Designing an antibody Fv against a DUF2129 domain-containing protein from Bacillota

Target sequence: MDQRRIQVIVYTRKSSVQQKLSQFGHVVYVSKKMNYVCLYINEKQKDSIISKIKNLHGIQKIELGPEVLEAIK

Starting design, numbered sequentially along each chain: VH: QVQLQQSGAELVKPGASVKLSCKASGYTFTDDIMYWVKQRPGQGLEWIGEIAPEYEYANFNEKFKSKATLTVDKSSSTAYMQLSSLTSEDSAVYYCTRDDEEAYWGQGTLVTVSA VL: DIQMTQSPASLSVSVGETVTITCRASENIEDELAWYQQKQGKSPQLLVYAASKLADGVPSRFSGSGSGTQYSLKINSLQSEDFGSYYCQHLALVPGTFGGGTKLEIK

This is the structural model for those sequences.
């Protein structure tokens, strides 16, 4: 059964925060130049995960991308 | 050399508003979050709120949410804090500080609320 | 909010002594802790970040240590310019709260 994932882009310059983001989902890209992390999170946990990320110190912005239907590997 | 230059002391009446400024130099203003701290005489430090200048995204300590407003002017590399409905409890030194691993603090702005 | 309990509130010591100031967080802050020095009439100055890393220009007689909820600032061989107030601040979550401060006075 496929799980729905949603893309989240987290803007932060704080390297300790960038490292912590893997706790919330699958990190697919870290932009050192643009200071963001792109990760996919479980859609069913979206609100809980975004709330936890927002409370981290050093978050400059959070953007949500499109939903992605992901097959289980 | 990083420098945060704050505006001069303010003497204001209860019920008024005041707008404090913090001009940044020596770094790219939009790189770091700027936050503000209150210190009443003989007391400790209170975190008021922060703003991400690139995105103009602000977060507040719940205690100050109705008291303080944070803005920036990117073209002048200046952060602002407006304090509204002033009372004697608002008399304090207010600092701006850059949020990074080598934090720099402004020199502070004294606000005195007096009838 | 994460509460920071700093001790002692004040300390009277002589030049050349070794001082330890502690901060306890109400929950794990994962080394996201800074120490500041504030001299009378001046703004705070960063001493230590990330619990144990010395800021640029800070003398090596200052050191930070600790993990989890328990952190310390140590000043070896106190100098006359070290008297003043010291504060910890956690930088784990918003709001980044401060400890109550430690006033370090000459005996």
């Amino acid at each position: 059964m496929d799980q729905r994932r949603i893309q989240v882009i987290v803007y932060t310059r704080k390297s300790s925060v960038q490292q912590k983001l893997s706790q919330f989902g699958h990190v697919v890209y870290v932009s050192k130049k643009m200071n963001y992390v792109c990760l996919y999170i479980n859609e069913k946990q979206k609100d809980s995960i975004i709330s936890k990320i927002k409370n981290l110190h050093g978050i400059q912005k959070i953007e949500l991308g499109p939903e992605v239907l992901e097959a289980i590997k | 050399q990083v420098q945060l230059q704050q505006s001069g002391a303010e003497l204001v009446k209860p019920g008024a508003s005041v707008k404090l400024s913090c001009k940044a130099s020596g770094y790219t203003f939009t790189d770091d979050i700027m936050y503000w701290v209150k210190q009443r005489p003989g007391q400790g430090l209170e975190w008021i709120g922060e703003i991400a200048p690139e995105y103009e995204y602000a977060n507040f300590n719940e205690k100050f949410k109705s008291k303080a407003t944070l803005t920036v002017d990117k073209s002048s590399s200046t952060a602002y804090m407006q304090l509204s409905s002033l009372t004697s409890e608002d008399s304090a030194v207010y600092y701006c500080t850059r949020d990074d691993e080598e934090a720099y603090w402004g020199q502070g702005t004294l606000v005195t609320v007096s009838a | 909010d994460i509460q920071m309990t700093q001790s002692p509130a004040s300390l009277s010591v002589s030049v050349g002594e070794t001082v330890t100031i502690t901060c306890r967080a109400s929950e794990n802050i994962e080394d996201e802790l800074a120490w500041y020095q504030q001299k009378q009439g001046k703004s705070p100055q960063l001493l230590v970040y990330a619990a144990s890393k010395l800021a640029d220009g800070v003398p090596s007689r200052f050191s930070g240590s600790g993990s989890g909820t328990q952190y310390s600032l140590k000043i070896n061989s106190l100098q006359s310019e070290d008297f003043g107030s010291y504060y910890c601040q956690h930088l784990a979550l918003v709001p980044g709260t401060f400890g109550g401060g430690t006033k370090l006075e000459i005996k």

All structures here are computed, and every effect comes from a model's rating of the predicted interface, with nothing measured.

Heavy-chain D31 forms a salt bridge with target R13 and backbone hydrogen bonds to R13 and Q60, while heavy-chain I33 packs against target G58 and Q60. Are D31→Y and I33→R together expected to increase affinity? No; a decrease is expected, and the variant has no reliable pose. Removing an acid and adding a base near R13 may be unfavorable, though either replacement could be responsible.

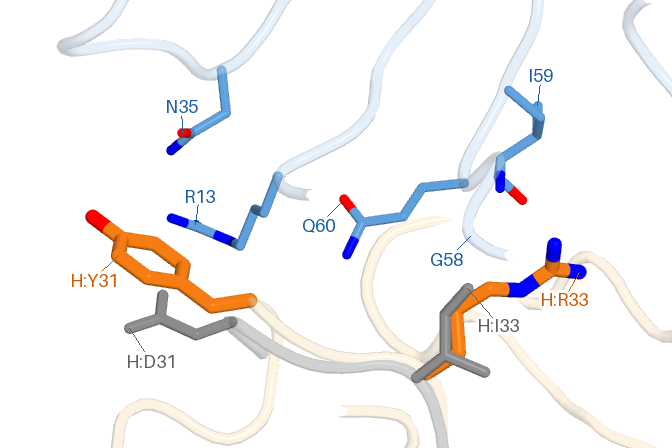
Heavy-chain D31→Y and I33→R, laid onto the earlier pose near target R13, G58 and Q60, with old side chains gray, new ones orange and target residues blue. Each close-up shows one of several predicted models, with close polar atoms joined by dashes; the text counts only contacts that most of the models share.

Heavy-chain Y55, in CDR-H2, rests against target Y11, Q60 and K61. Would Y55→A help or hurt the interaction? Hurt, by the prediction. The model cannot place this variant with confidence, probably because a methyl group cannot cover the strand surface that the ring did.

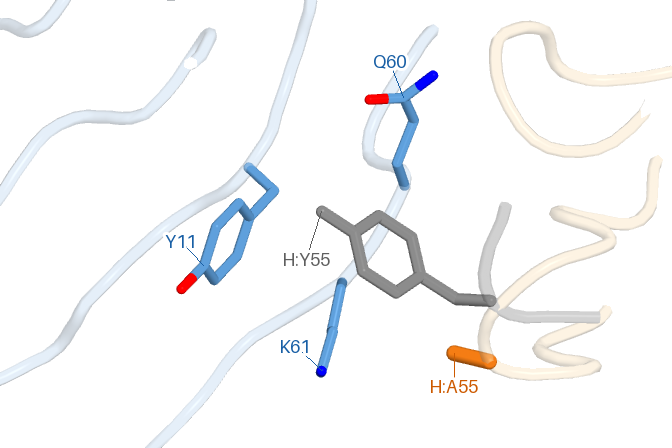
Heavy-chain Y55→A beside target Y11, Q60 and K61.

Heavy-chain D32 only grazes target R13 and Q60. Light-chain L91 packs on target H57 and hydrogen-bonds through its backbone to K14. Would you expect D32→T with L91→V to help the binder engage? No, it should hinder engagement. T32 has no steady contact, V91 keeps the leucine's contacts, and heavy-chain Y57 gains packing on target I59 and Q60. These changes do not explain the decline.

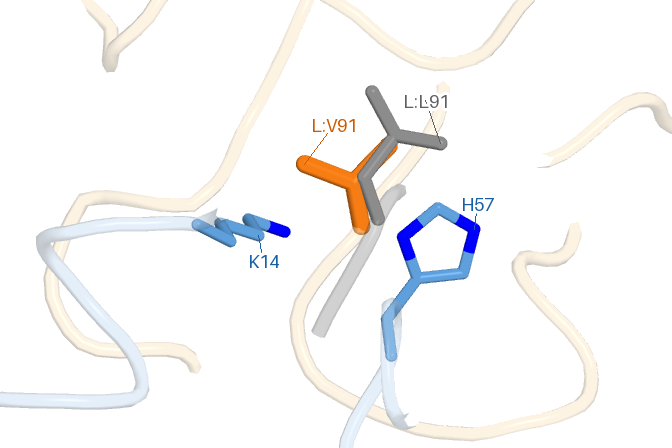
Light-chain L91→V beside target K14 and H57.

Return to heavy-chain Y55 and its contacts with target Y11, Q60 and K61. What is the predicted effect of Y55→G on binding? Negative. As with alanine, no dependable pose emerges, which suggests that this position needs a substantial side chain. The starting sequence remains the working design.

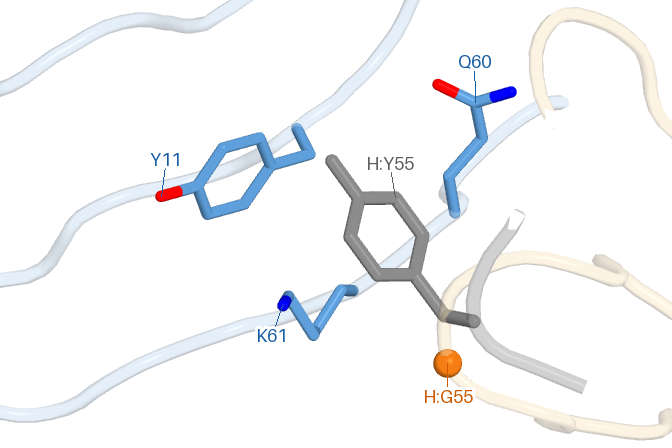
Heavy-chain Y55→G beside target Y11, Q60 and K61.

Heavy-chain E101 brushes target S15, and light-chain L93 lies against target N55 and L56. Are E101→L and L93→Y expected to increase affinity? No; little change is expected, and the pair is set aside. L101 makes no lasting contact, Y93 covers the same residues as leucine, and heavy-chain Y57 picks up target Q60. The larger ring seems to find little extra to hold.

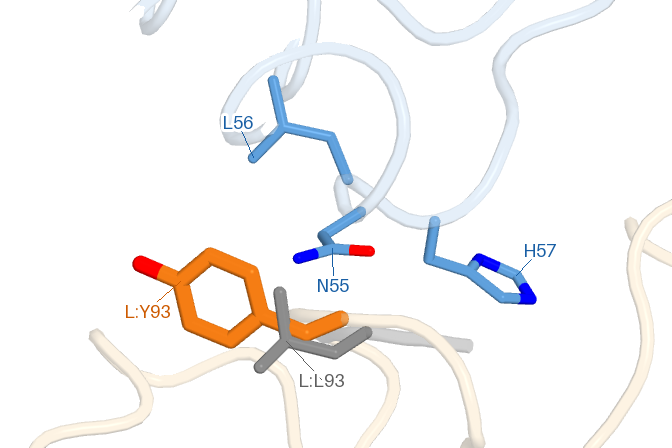
Light-chain L93→Y beside target N55, L56 and H57.

Light-chain V94 shares a backbone-to-backbone hydrogen bond with target N55, and heavy-chain D32 sits at the fringe of target R13 and Q60. Would V94→H with D32→N help or hurt? Neither, really, in the model, so the working design stands. N32 skims Q60, and heavy-chain Y35 gains contact with target H57. H94 keeps the bond to N55, plausibly because that bond needs no particular side chain.

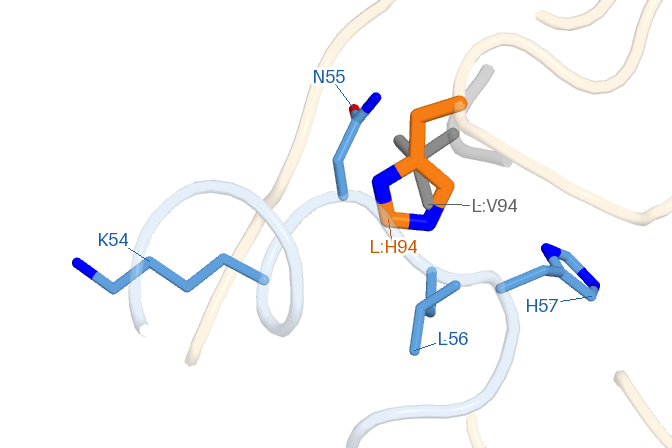
Light-chain V94→H beside target K54, N55, L56 and H57.

Heavy-chain D99 packs on target H57 and hydrogen-bonds to it, while light-chain A92 pairs its backbone with that of H57. Would you expect D99→Y with A92→F to help the binder engage? Yes, it should help, and this becomes the working design. Y99 packs on H57 without the hydrogen bond. F92 keeps the backbone pairing and adds packing on target K20 and L56. Heavy-chain D31 loses its backbone bond to target R13, and light-chain E30 its salt bridge to K20. The added aromatic surface may outweigh these polar losses, though neither replacement can be credited alone.

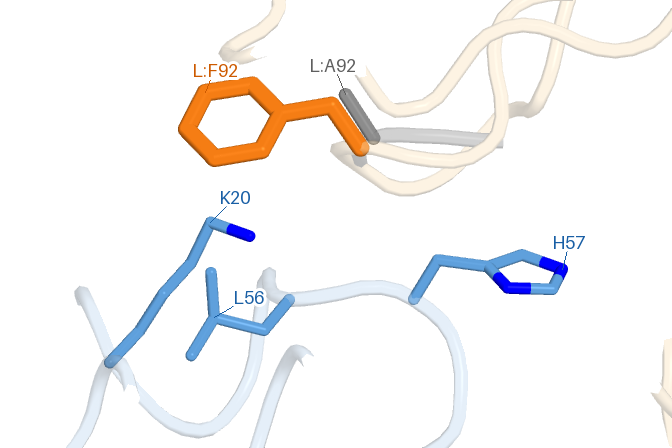
Light-chain A92→F beside target K20, L56 and H57.

Light-chain L93 still lies against target N55 and L56. What is the predicted effect of L93→I? Neutral, so leucine stays. Isoleucine touches the same residues, as suits a side chain of like size and character. Hydrogen bonds appear from heavy-chain D31, Y99 and E101 to target R13, K14 and S15 respectively, without evident benefit.

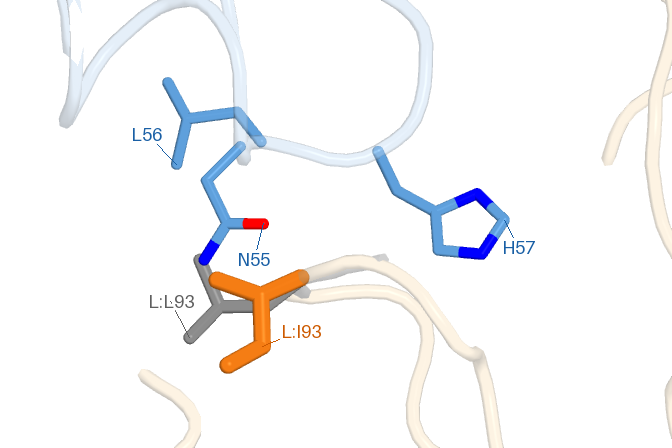
Light-chain L93→I beside target N55, L56 and H57.

Heavy-chain Y35 has no steady target contact in the working design, and light-chain V94 makes its backbone bond to target N55. Are Y35→W and V94→S expected to increase affinity? No; a large decrease is expected, with no trustworthy pose. Tryptophan might crowd the neighborhood of target H57, or serine might support the light-chain loop poorly, but the variant cannot separate these possibilities.

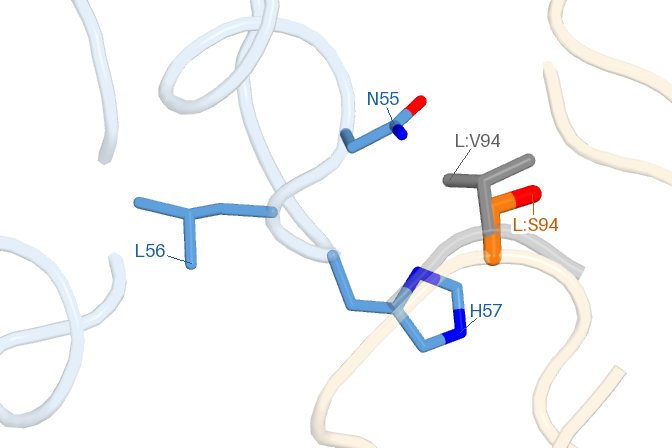
Light-chain V94→S beside target N55, L56 and H57.

In the working design, heavy-chain D32 now packs on target R13 and forms a salt bridge with it. Would D32→Y help or hurt? Help, according to the prediction, and the replacement is carried forward. Y32 merely grazes target Q60 in this structure, so the contacts do not account for the gain. The salt bridge is apparently dispensable.

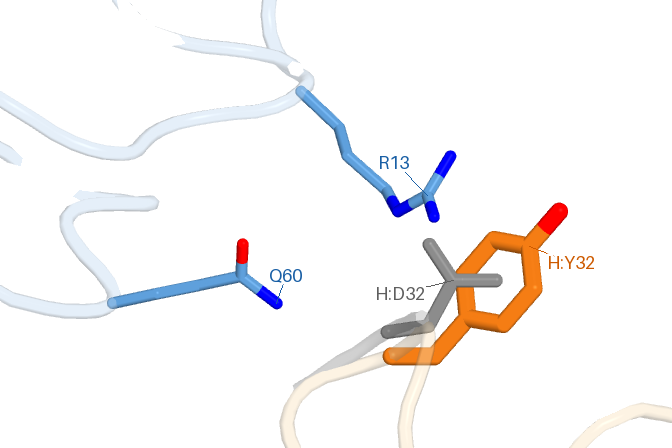
Heavy-chain D32→Y beside target R13 and Q60.

Heavy-chain Y55 now rests on target Q60 and K61. Light-chain L91 packs on target H57 with a backbone bond to K14, and light-chain V94 has its backbone bond to target N55. Would you expect Y55→W, L91→Q and V94→I to help the binder engage? Yes, they should help, and all three enter the working design. W55 reaches target Y11 as well as Q60 and K61. Q91 preserves the leucine's contacts, and I94 adds packing on N55 and H57 to its backbone bond. Around them, heavy-chain W47 packs on H57, heavy-chain Y99 hydrogen-bonds to it, and light-chain F92 packs on target L56. Fuller coverage of both patches is a likely reason, with each replacement's share unknown.

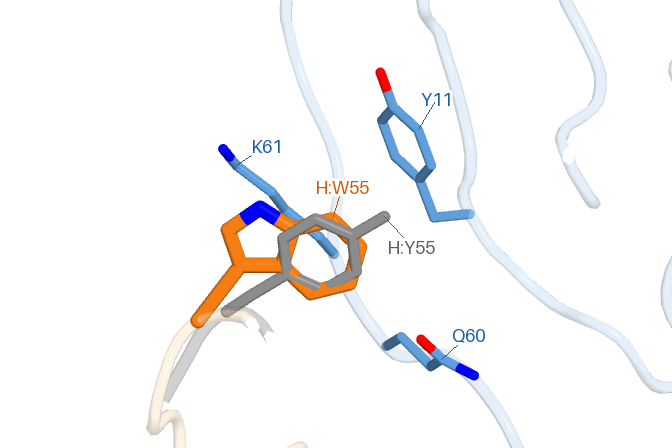
Heavy-chain Y55→W beside target Y11, Q60 and K61.

Heavy-chain E54 makes no steady target contact, while light-chain Q91 packs on target H57 and bonds through its backbone to K14. What is the predicted effect of E54→R with Q91→T? Positive, and both are kept. R54 also finds no steady partner, and T91 repeats the glutamine's contacts. Heavy-chain D31 loses its salt bridge to target R13, heavy-chain E101 its hydrogen bond to S15, and light-chain E32 its packing on K20. Nothing in these contacts explains the improvement.

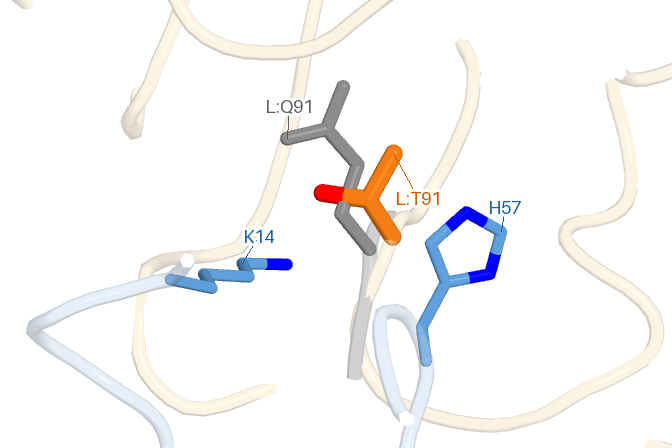
Light-chain Q91→T beside target K14 and H57.

Light-chain G96 is only just in reach of target H57. Is G96→S expected to increase affinity? No; essentially no change is expected, and glycine stays. Serine touches H57 just as lightly, so its hydroxyl seems to find no useful partner.

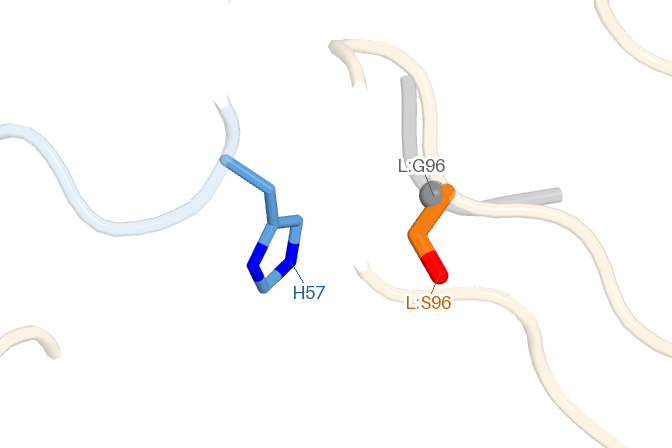
Light-chain G96→S beside target H57.

Heavy-chain A52 packs against target Q60. Would A52→L help or hurt? Hurt, the model predicts, so alanine is retained. Leucine still packs on Q60 and gains no new partner. Its bulk may be awkward where heavy-chain I33, W55 and Y57 already gather around that glutamine.

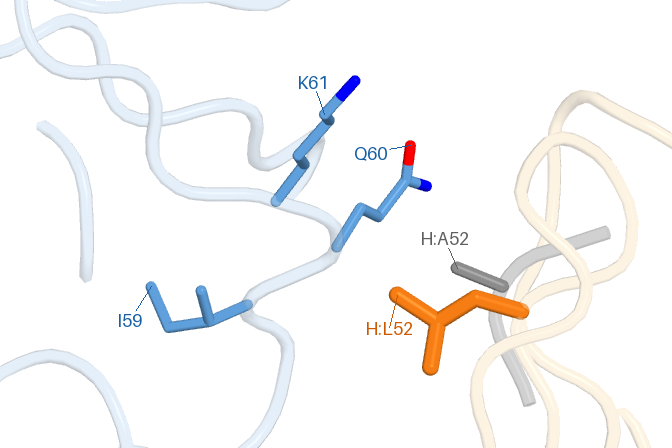
Heavy-chain A52→L beside target I59, Q60 and K61.

Heavy-chain D31 makes a backbone hydrogen bond to target Q60, and heavy-chain Y32 by now packs on target R13 and hydrogen-bonds to it. Would you expect D31→N with Y32→L to help the binder engage? No, it should hinder engagement. N31 keeps the bond to Q60 and packs on R13, but L32 only brushes those two residues, and heavy-chain Y35 loses its packing on target H57. Losing the tyrosine's hold on R13, or the negative charge nearby, could explain the decline.

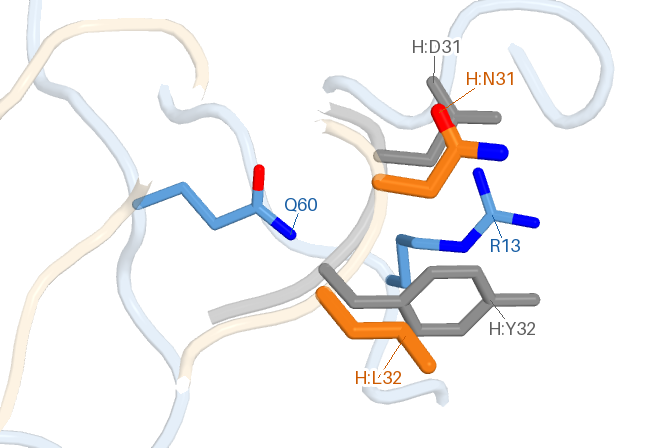
Heavy-chain D31→N and Y32→L beside target R13 and Q60.

The best design overall carries heavy-chain D32→Y, E54→R, Y55→W and D99→Y, and light-chain L91→T, A92→F and V94→I. It is predicted to be far better than the start, with a confidently modelled interface.

Final design: VH: QVQLQQSGAELVKPGASVKLSCKASGYTFTDYIMYWVKQRPGQGLEWIGEIAPRWEYANFNEKFKSKATLTVDKSSSTAYMQLSSLTSEDSAVYYCTRYDEEAYWGQGTLVTVSA VL: DIQMTQSPASLSVSVGETVTITCRASENIEDELAWYQQKQGKSPQLLVYAASKLADGVPSRFSGSGSGTQYSLKINSLQSEDFGSYYCQHTFLIPGTFGGGTKLEIK

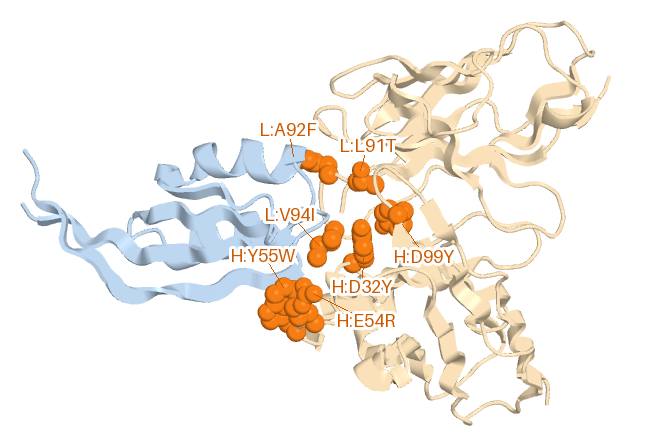
The whole final complex, with the target pale blue, the binder pale orange and side chains that differ from the start as orange spheres.

The predictions favor a binder that encloses target H57 and its neighbors. Heavy-chain Y35 and Y99 and light-chain T91 and I94 pack around the histidine, while the light-chain backbone at 91, 92 and 94 hydrogen-bonds to target K14, H57 and N55 respectively. The favored side chains are aromatic at heavy-chain 99 and light-chain 92 and hydrophobic at light-chain 94, though all arrived alongside other replacements. Light-chain 93 accepts several hydrophobic side chains.

On the target strand surface of Y11, Q60 and K61, the predictions favor a large aromatic at heavy-chain 55 and a small residue at 52, with heavy-chain I33 and Y57 completing the packing around Q60. Tyrosine at heavy-chain 32 lies against target R13, with D31 retained beside it. Light-chain E30 and E32, never varied, supply negative charge for target K20 and K14.

The predictions argue against shrinking heavy-chain 55 to alanine or glycine and against enlarging heavy-chain 52 to leucine. They also disfavor four combinations: heavy-chain D31→Y with I33→R, heavy-chain D31→N with Y32→L, heavy-chain D32→T with light-chain L91→V and, most strongly, heavy-chain Y35→W with light-chain V94→S.